Biochemist: How does a nanobody grip a helical surface where greasy side chains, which favor burial, lie among charged ones that resist losing their water? The target is a 4-oxalocrotonate tautomerase domain-containing protein from Candidatus Berkelbacteria.

Its sequence, possibly one domain of the protein, is: MKVFVWIYGMPVLPEKEAYEVLGVLNTSIKNSVARHFVDITADNVKTYIDQHTWSSTQGRIIDVIIDGLPSADEGTEDAVKENVSACIKVIAGKWLPELKKTRVTIRTHEVPA

The starting nanobody is: QVQLQESGGGLVQAGGSLRLSCAASGRTLSILAMGWFRQAPGKEREFVTAIRIVNGSANYADSVKGRFTISRDNAKNTAYLQMNSLKPEDTAVYYCAGSDFVPRGRSKDVDYWGQGTQVTVSS

Structure prediction before any mutation:
């Protein structure tokens, strides 16, 4: 099973700090997603972080697309959204003073096996 | 590693107050929540309160609502539990808890535990 997490709208971090901060963010998001599903490990979750996106004139919006999750109830989806949003704000928040919102979109599908 | 160091426990008369502190050290970047659980003799460890790092929102067990207040100093990676109007049934070992996850109040959601501090409320 493969789950994809795309993160858009992140600022360019300083090169030295980017390695550590983005690494912690990547690991934390993988764990946060996998923790809600018995069939998913962190290794099944692939995270892609795009830096350099539009947001400066209306405040920064971080868009997260999570694709490939098994179907889940609304409470589980809300917990995934809350945890992914919290990871971004806590771990990278030093570089997000103008953050307006983090918007998380979950796309689920039936997995054959 | 994350290490949680508790302080502020002790003996207090019923109706009195105590303030607990929990300082987090080590690799704290991933901590999303901090809080307290407590365990009275012969009972299961139970949820008391937690605070979310992202926005400072807190939740409380029904037995402590209105009497206990949790807060956090993000710059110091320290959480505080103000306990007012203490009752003998509040007597327990209080454990600081930390999580890389926004918890739902269960002990299995805790990633890091403190050593515990005794709170004794006498009548």
């Amino acid at each position: 099973m493969k789950v994809f997490v795309w993160i858009y709208g992140m600022p360019v971090l300083p090169e030295k700090e980017a390695y550590e901060v983005l690494g912690v963010l990547n690991t934390s998001i993988k764990n946060s997603v996998a923790r809600h599903f018995v069939d998913i490990t962190a290794d099944n979750v692939k995270t892609y972080i795009d830096q350099h996106t539009w947001s400066s004139t209306q405040g920064r919006i971080i868009d997260v697309i999570i694709d490939g999750l098994p179907s889940a109830d609304e409470g589980t989806e809300d917990a995934v959204k809350e945890n992914v949003s919290a990871c971004i704000k806590v771990i990278a928040g030093k570089w997000l003073p103008e953050l307006k919102k983090t918007r998380v979109t979950i796309r689920t599908h039936e997995v054959p096996a | 590693q994350v290490q949680l160091q508790e302080s502020g426990g002790g003996l207090v008369q019923a109706g009195g107050s105590l303030r607990l502190s929990c300082a987090a050290s080590g690799r704290t970047l991933s901590i999303l929540a901090m809080g307290w659980f407590r365990q009275a003799p012969g009972k299961e460890r139970e949820f008391v309160t937690a605070i979310r790092i992202v926005n400072g929102s807190a939740n409380y067990a029904d037995s402590v609502k209105g009497r206990f207040t949790i807060s956090r100093d993000n710059a110091k990676n320290t959480a505080y539990l103000q306990m007012n109007s203490l009752k003998p049934e509040d007597t327990a070992v209080y454990y600081c808890a930390g999580s890389d996850f926004v918890p739902r109040g269960r002990s299995k959601d805790v990633d890091y535990w403190g050593q515990g501090t005794q709170v004794t409320v006498s009548s």

Structural biologist: Every structure and outcome here is computed, so the verdicts reflect predicted interface quality and no measured affinity. Numbering runs sequentially along each chain, without an antibody scheme. Each candidate carries a substitution in the binder and is compared with the incumbent, the best design so far.

Biochemist: What does L29->Y do in CDR1?

Structural biologist: The starting design has no reliable placement on the target, so L29 has no partners to name. The candidate underperforms in silico. It cannot be placed with confidence either, which leaves no structural explanation, and leucine stays.

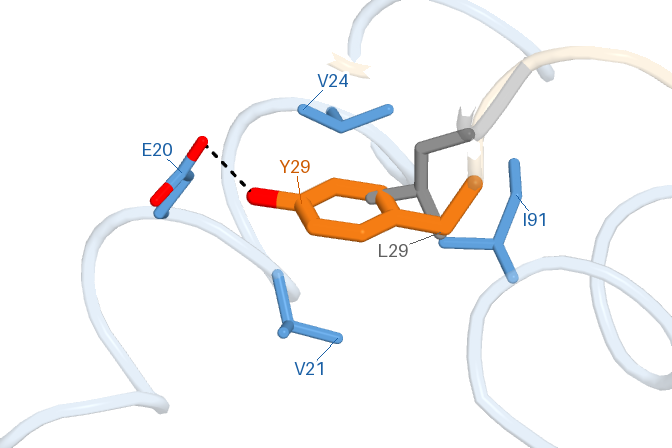
L29->Y is shown with target E20, V21, V24 and I91, with the old side chain gray, the new one orange and target residues blue. Only one of the repeated predictions is pictured each time, with dashes for its possible hydrogen bonds; some don't hold up in repeat predictions, and the text doesn't count them.

Biochemist: And R52->N, in CDR2?

Structural biologist: The partners of R52 are equally uncertain. Asparagine underperforms in silico, and the binding mode remains unresolved. A long cation has become a short neutral amide, but no contacts show whether that is the cause.

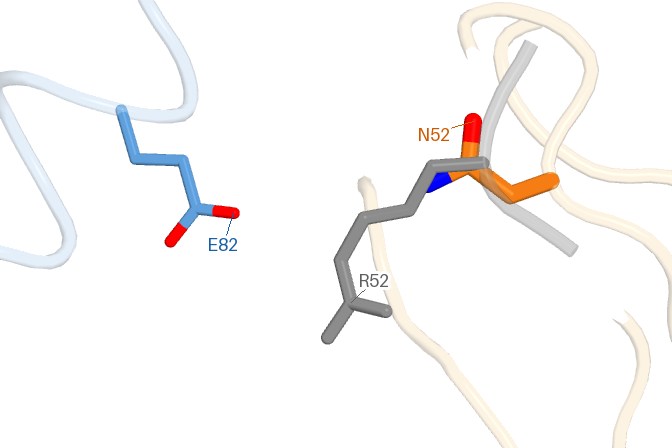
R52->N is shown beside target E82.

Biochemist: What about R52->K at the same position?

Structural biologist: Again we begin from an arginine with no dependable contacts. This candidate outperforms the starting design in silico and becomes the incumbent. The nanobody now has a credible placement, with K52 forming a salt bridge to target E82. Arginine is also positive, so charge alone cannot explain the gain; lysine's smaller end group may fit this spot more easily.

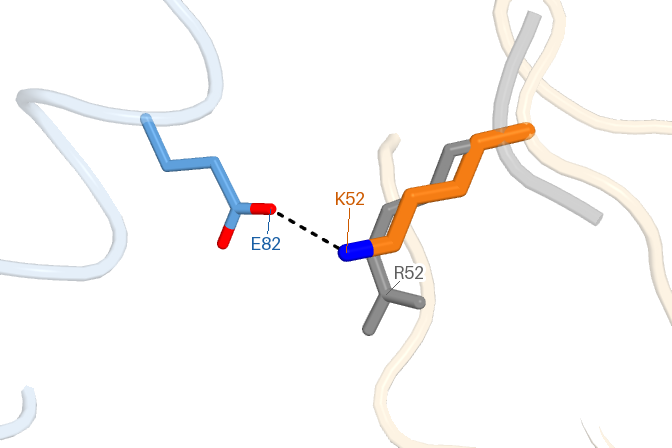
R52->K appears with target E82.

Biochemist: Moving into CDR3, how does S99->D fare?

Structural biologist: S99 just grazes target R35. Aspartate underperforms in silico by a wide margin, and the model no longer settles on a placement. An acid near an arginine sounds attractive, but a carboxylate needs room and either water or a well-placed partner. It may disturb the loop where a small, neutral serine fits.

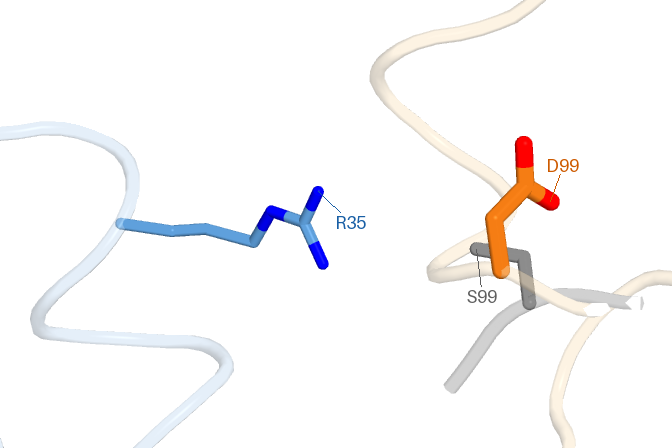
S99->D is drawn with target R35.

Biochemist: R104->E reverses a charge in CDR3. What follows?

Structural biologist: R104 lightly brushes target G75, T76 and A79. The candidate ties with the incumbent in silico, so arginine is retained. Glutamate rests against target A79, probably through its methylene groups. Such indifference to reversal suggests that charge matters little here.

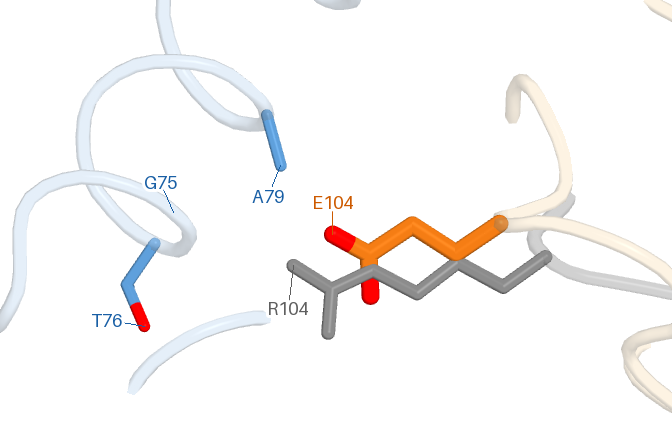
R104->E is shown with target G75, T76 and A79.

Biochemist: What happens with F101->M, also in CDR3?

Structural biologist: The phenylalanine lies against target R35 and N83. In silico, methionine outperforms it and is carried forward alongside K52. M101 packs against R35, with no new partner to explain the gain. Perhaps a flexible thioether chain adapts to this polar surface better than a rigid ring does.

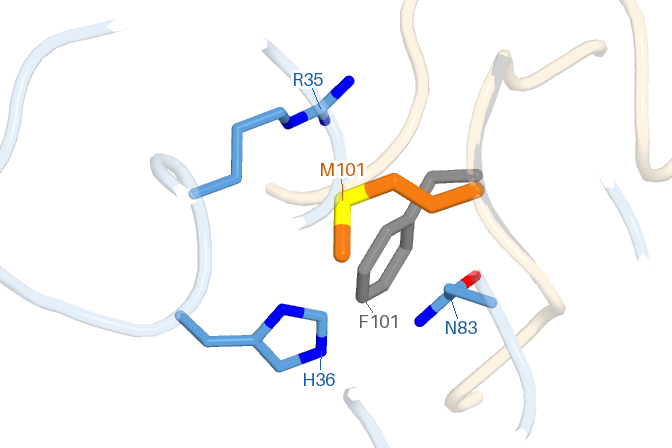
F101->M appears with target R35, H36 and N83.

Biochemist: And next door, V102->K?

Structural biologist: V102 nestles against target E82 and N83, and its backbone makes a hydrogen bond to N83. The lysine candidate underperforms heavily in silico and loses any trustworthy placement. Although E82 offers an opposite charge, I infer that a long, charged chain is hard to accommodate where compact valine sits close to the helix.

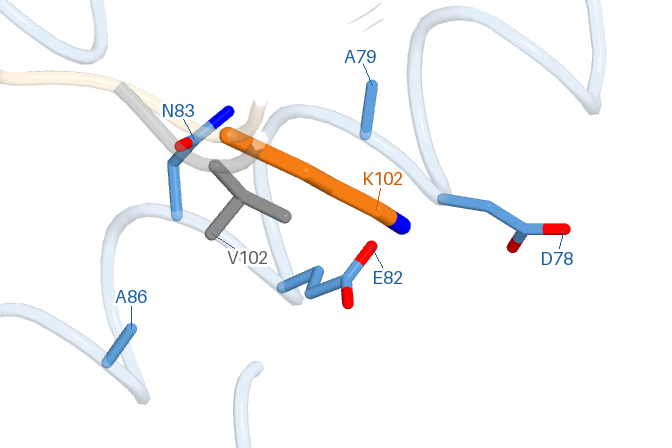
V102->K is laid onto the earlier design's pose, with target D78, A79, E82, N83 and A86.

Biochemist: Back in CDR1, what comes of S30->R?

Structural biologist: S30 makes glancing contact with target V24 and S28. Arginine underperforms in silico, so serine remains. The longer chain skims those same residues plus target T27 and I91, while binder L29 gains packing against target V21. These extra contacts do not explain the loss, though bringing an unpaired charge toward a hydrophobic patch could cost more than they return.

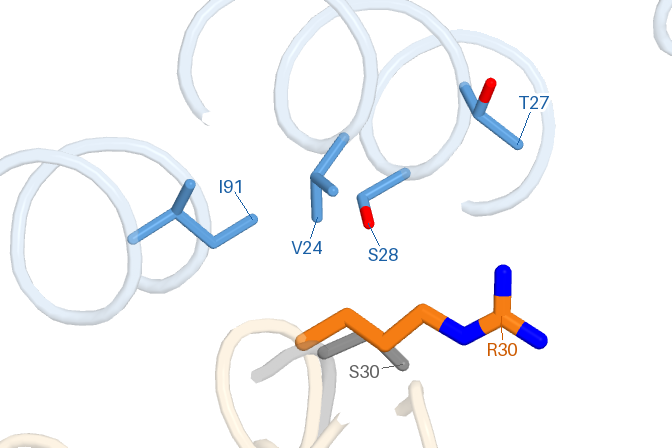
S30->R is drawn with target V24, T27, S28 and I91.

Biochemist: How about K108->L in CDR3?

Structural biologist: K108 has no persistent contact with the target. The candidate outperforms the incumbent in silico by a large margin, and L108 joins K52 and M101. Leucine has no lasting target contact either, but elsewhere binder R104 now packs against target A79, and binder D109 gains a salt bridge to target R35. The effect therefore looks indirect. Leucine may favor a different loop shape, or removing the lysine's charge may free neighboring D109 to pair with the target.

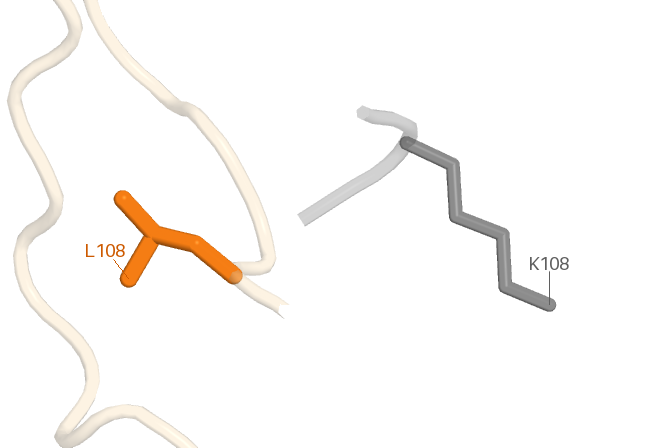
K108->L is shown with the old binder laid onto the new pose and no target residue near enough to draw.

Biochemist: On that background, what does V102->D give?

Structural biologist: Valine still sits against target E82 and N83, with its backbone hydrogen bond to N83. Aspartate underperforms in silico. It preserves the bond and the packing at N83 but loses contact with E82, plausibly because the carboxylates repel. With both lysine and aspartate disfavored, this position seems to suit a compact, uncharged side chain.

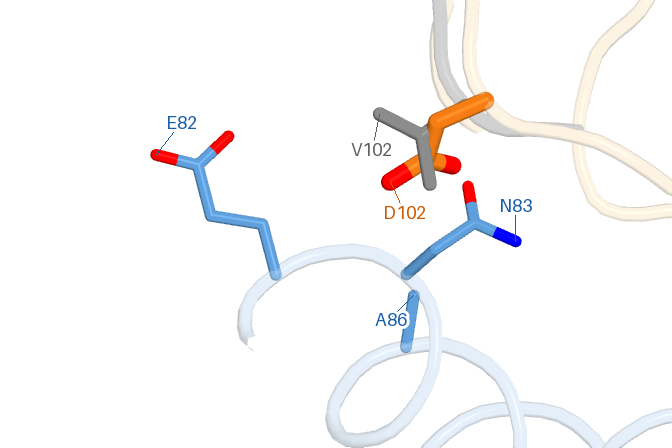
V102->D appears with target E82, N83 and A86.

Biochemist: What is the result of L29->F in CDR1?

Structural biologist: In the incumbent, L29 fits against a hydrophobic patch made of target V21, V24 and I91. The candidate underperforms in silico, and phenylalanine keeps only the packing with V24. A flat ring apparently matches this patch less well than branched leucine. That would also fit the earlier tyrosine result, although that candidate offers no reliable structure.

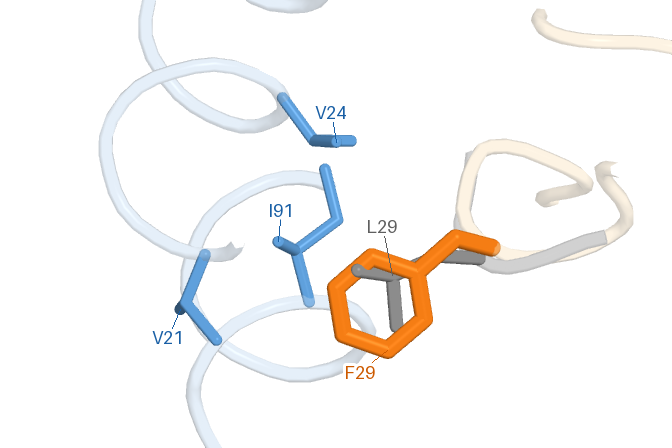
L29->F is shown with target V21, V24 and I91.

Biochemist: And M101->E, in CDR3?

Structural biologist: At this stage M101 leans on both target R35 and N83. Glutamate underperforms in silico, leaving methionine in place. Yet it packs against R35, forms a salt bridge with it, and hydrogen-bonds to target H36 and N83, while binder D109 adds a backbone hydrogen bond to R35. The contacts alone would suggest the opposite outcome. Stripping water from the carboxylate may be too costly, or another acid may be unwelcome where binder D109 and D111 already engage R35.

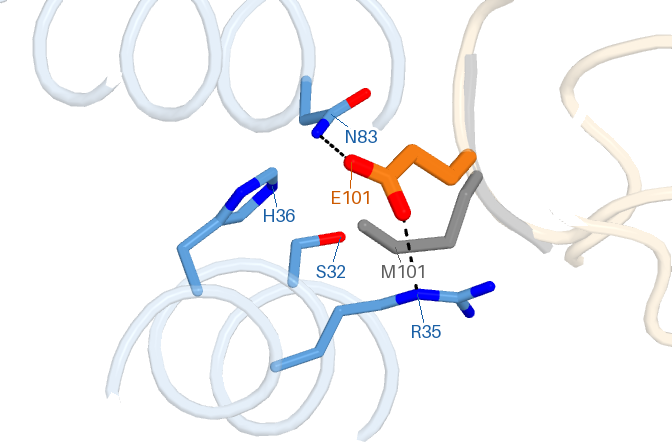
M101->E is drawn with target S32, R35, H36 and N83.

Biochemist: Returning to CDR2, how does K52->T compare?

Structural biologist: K52 holds the salt bridge to target E82. In silico, threonine underperforms severely, and it makes no sustained target contact. It has neither the charge nor the reach to replace that pairing. Taken with asparagine and arginine, this suggests that the position needs a positive charge delivered with lysine's particular geometry.

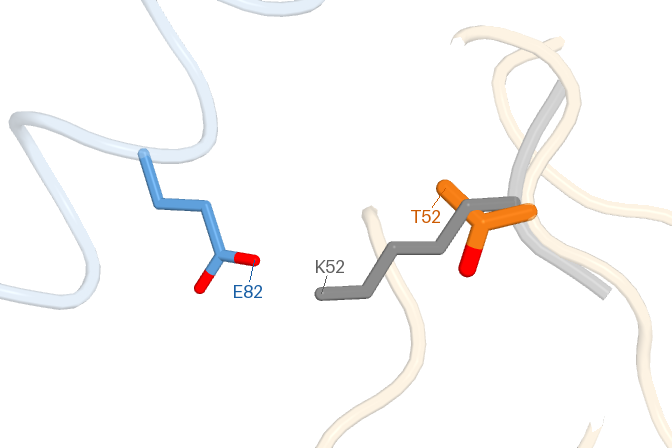
K52->T appears beside target E82.

Biochemist: What does R104->Q change in CDR3?

Structural biologist: R104 now rests on target A79. The two designs come out about level in silico, and the incumbent stands. Glutamine only brushes target A79 and E82, so arginine's firmer packing appears to contribute little.

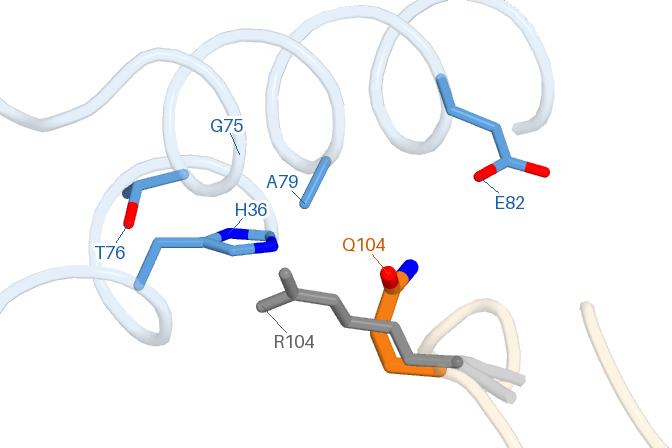
R104->Q is shown with target H36, G75, T76, A79 and E82.

Biochemist: And R104->G, which removes the side chain?

Structural biologist: The starting point is the same arginine contact with target A79. The outcome is essentially unchanged in silico, and R104 stays. Glycine has no stable contact with the target, which suggests that a side chain can touch the interface and still be dispensable.

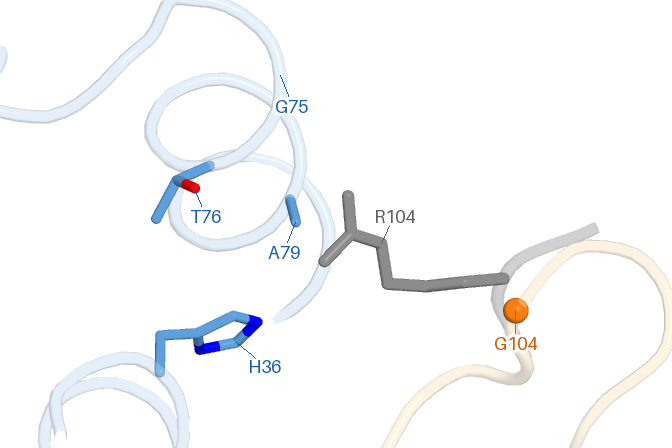
R104->G is drawn with target H36, G75, T76 and A79.

Biochemist: Further along CDR3, what about D111->Q?

Structural biologist: D111 forms a salt bridge with target R35. The neutral amide underperforms in silico, so aspartate is kept. Q111 makes only faint contact with R35, and binder D100 picks up a salt bridge to that arginine. The replacement pairing apparently does not compensate, perhaps because it holds the loop in a less favorable arrangement.

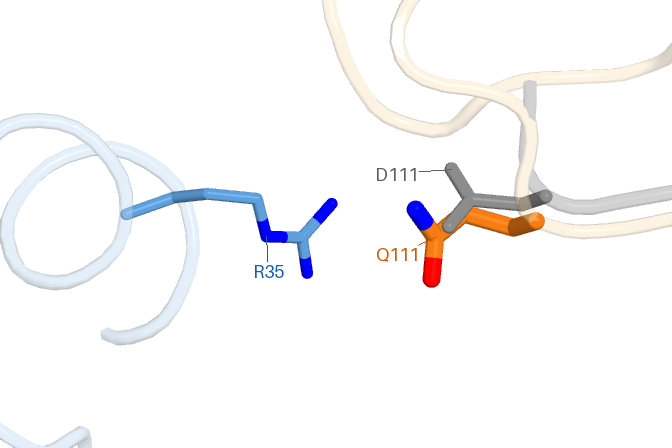
D111->Q appears with target R35.

Biochemist: How does L32->I fare in CDR1?

Structural biologist: L32 presses against target A86, C87 and V90. Isoleucine greatly underperforms in silico and is not adopted. It touches the very same residues, so the contacts do not account for the drop. Moving the branch point closer to the backbone might alter the packing or strain the loop, even with size and hydrophobicity nearly unchanged.

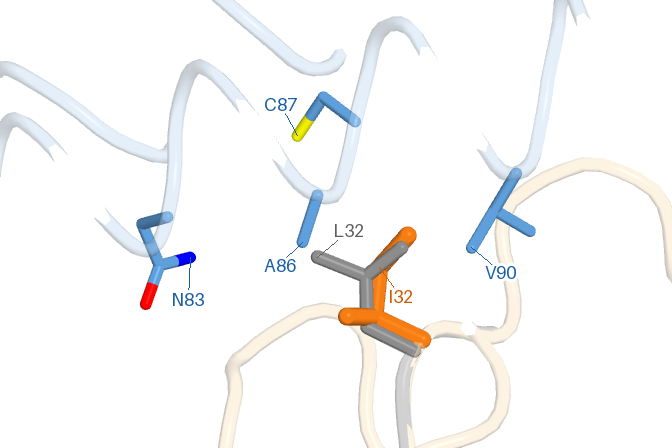
L32->I is shown with target N83, A86, C87 and V90.

Biochemist: Which design comes out best overall?

Structural biologist: The one carrying R52->K + F101->M + K108->L. It far outperforms the starting nanobody in silico, and its interface is predicted with confidence.

Its sequence is: QVQLQESGGGLVQAGGSLRLSCAASGRTLSILAMGWFRQAPGKEREFVTAIKIVNGSANYADSVKGRFTISRDNAKNTAYLQMNSLKPEDTAVYYCAGSDMVPRGRSLDVDYWGQGTQVTVSS

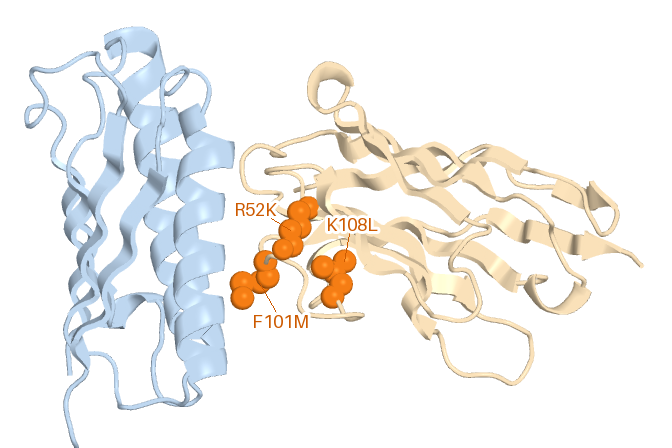
The whole final complex shows the target in pale blue and the binder in pale orange, with side chains that differ from the start as orange spheres.

Biochemist: So what does this target want from a binder?

Structural biologist: The predictions favor closely fitted aliphatic side chains together with precisely placed charges. In CDR1 that means L29 against target V21, V24 and I91, and L32 against target A86, C87 and V90. In CDR2, K52 pairs with target E82. Binder I53 also packs against target V90, and binder V54 against target A86, K89 and V90, though no substitution tests either.

In CDR3 they favor flexible, neutral M101 against target R35 and N83, and compact V102 against target E82 and N83, its backbone hydrogen-bonded to N83. The binder's acids D109 and D111 pair with target R35. Leucine is strongly preferred to lysine at binder position 108, apparently through an effect on the loop, while position 104 tolerates every replacement tried.

On the binder, the predictions argue against aromatic rings at 29, arginine at 30, isoleucine at 32, giving up the lysine at 52 or the acid at 111, and adding charge at 99, 101 or 102, even where an opposite charge on the target lies close by.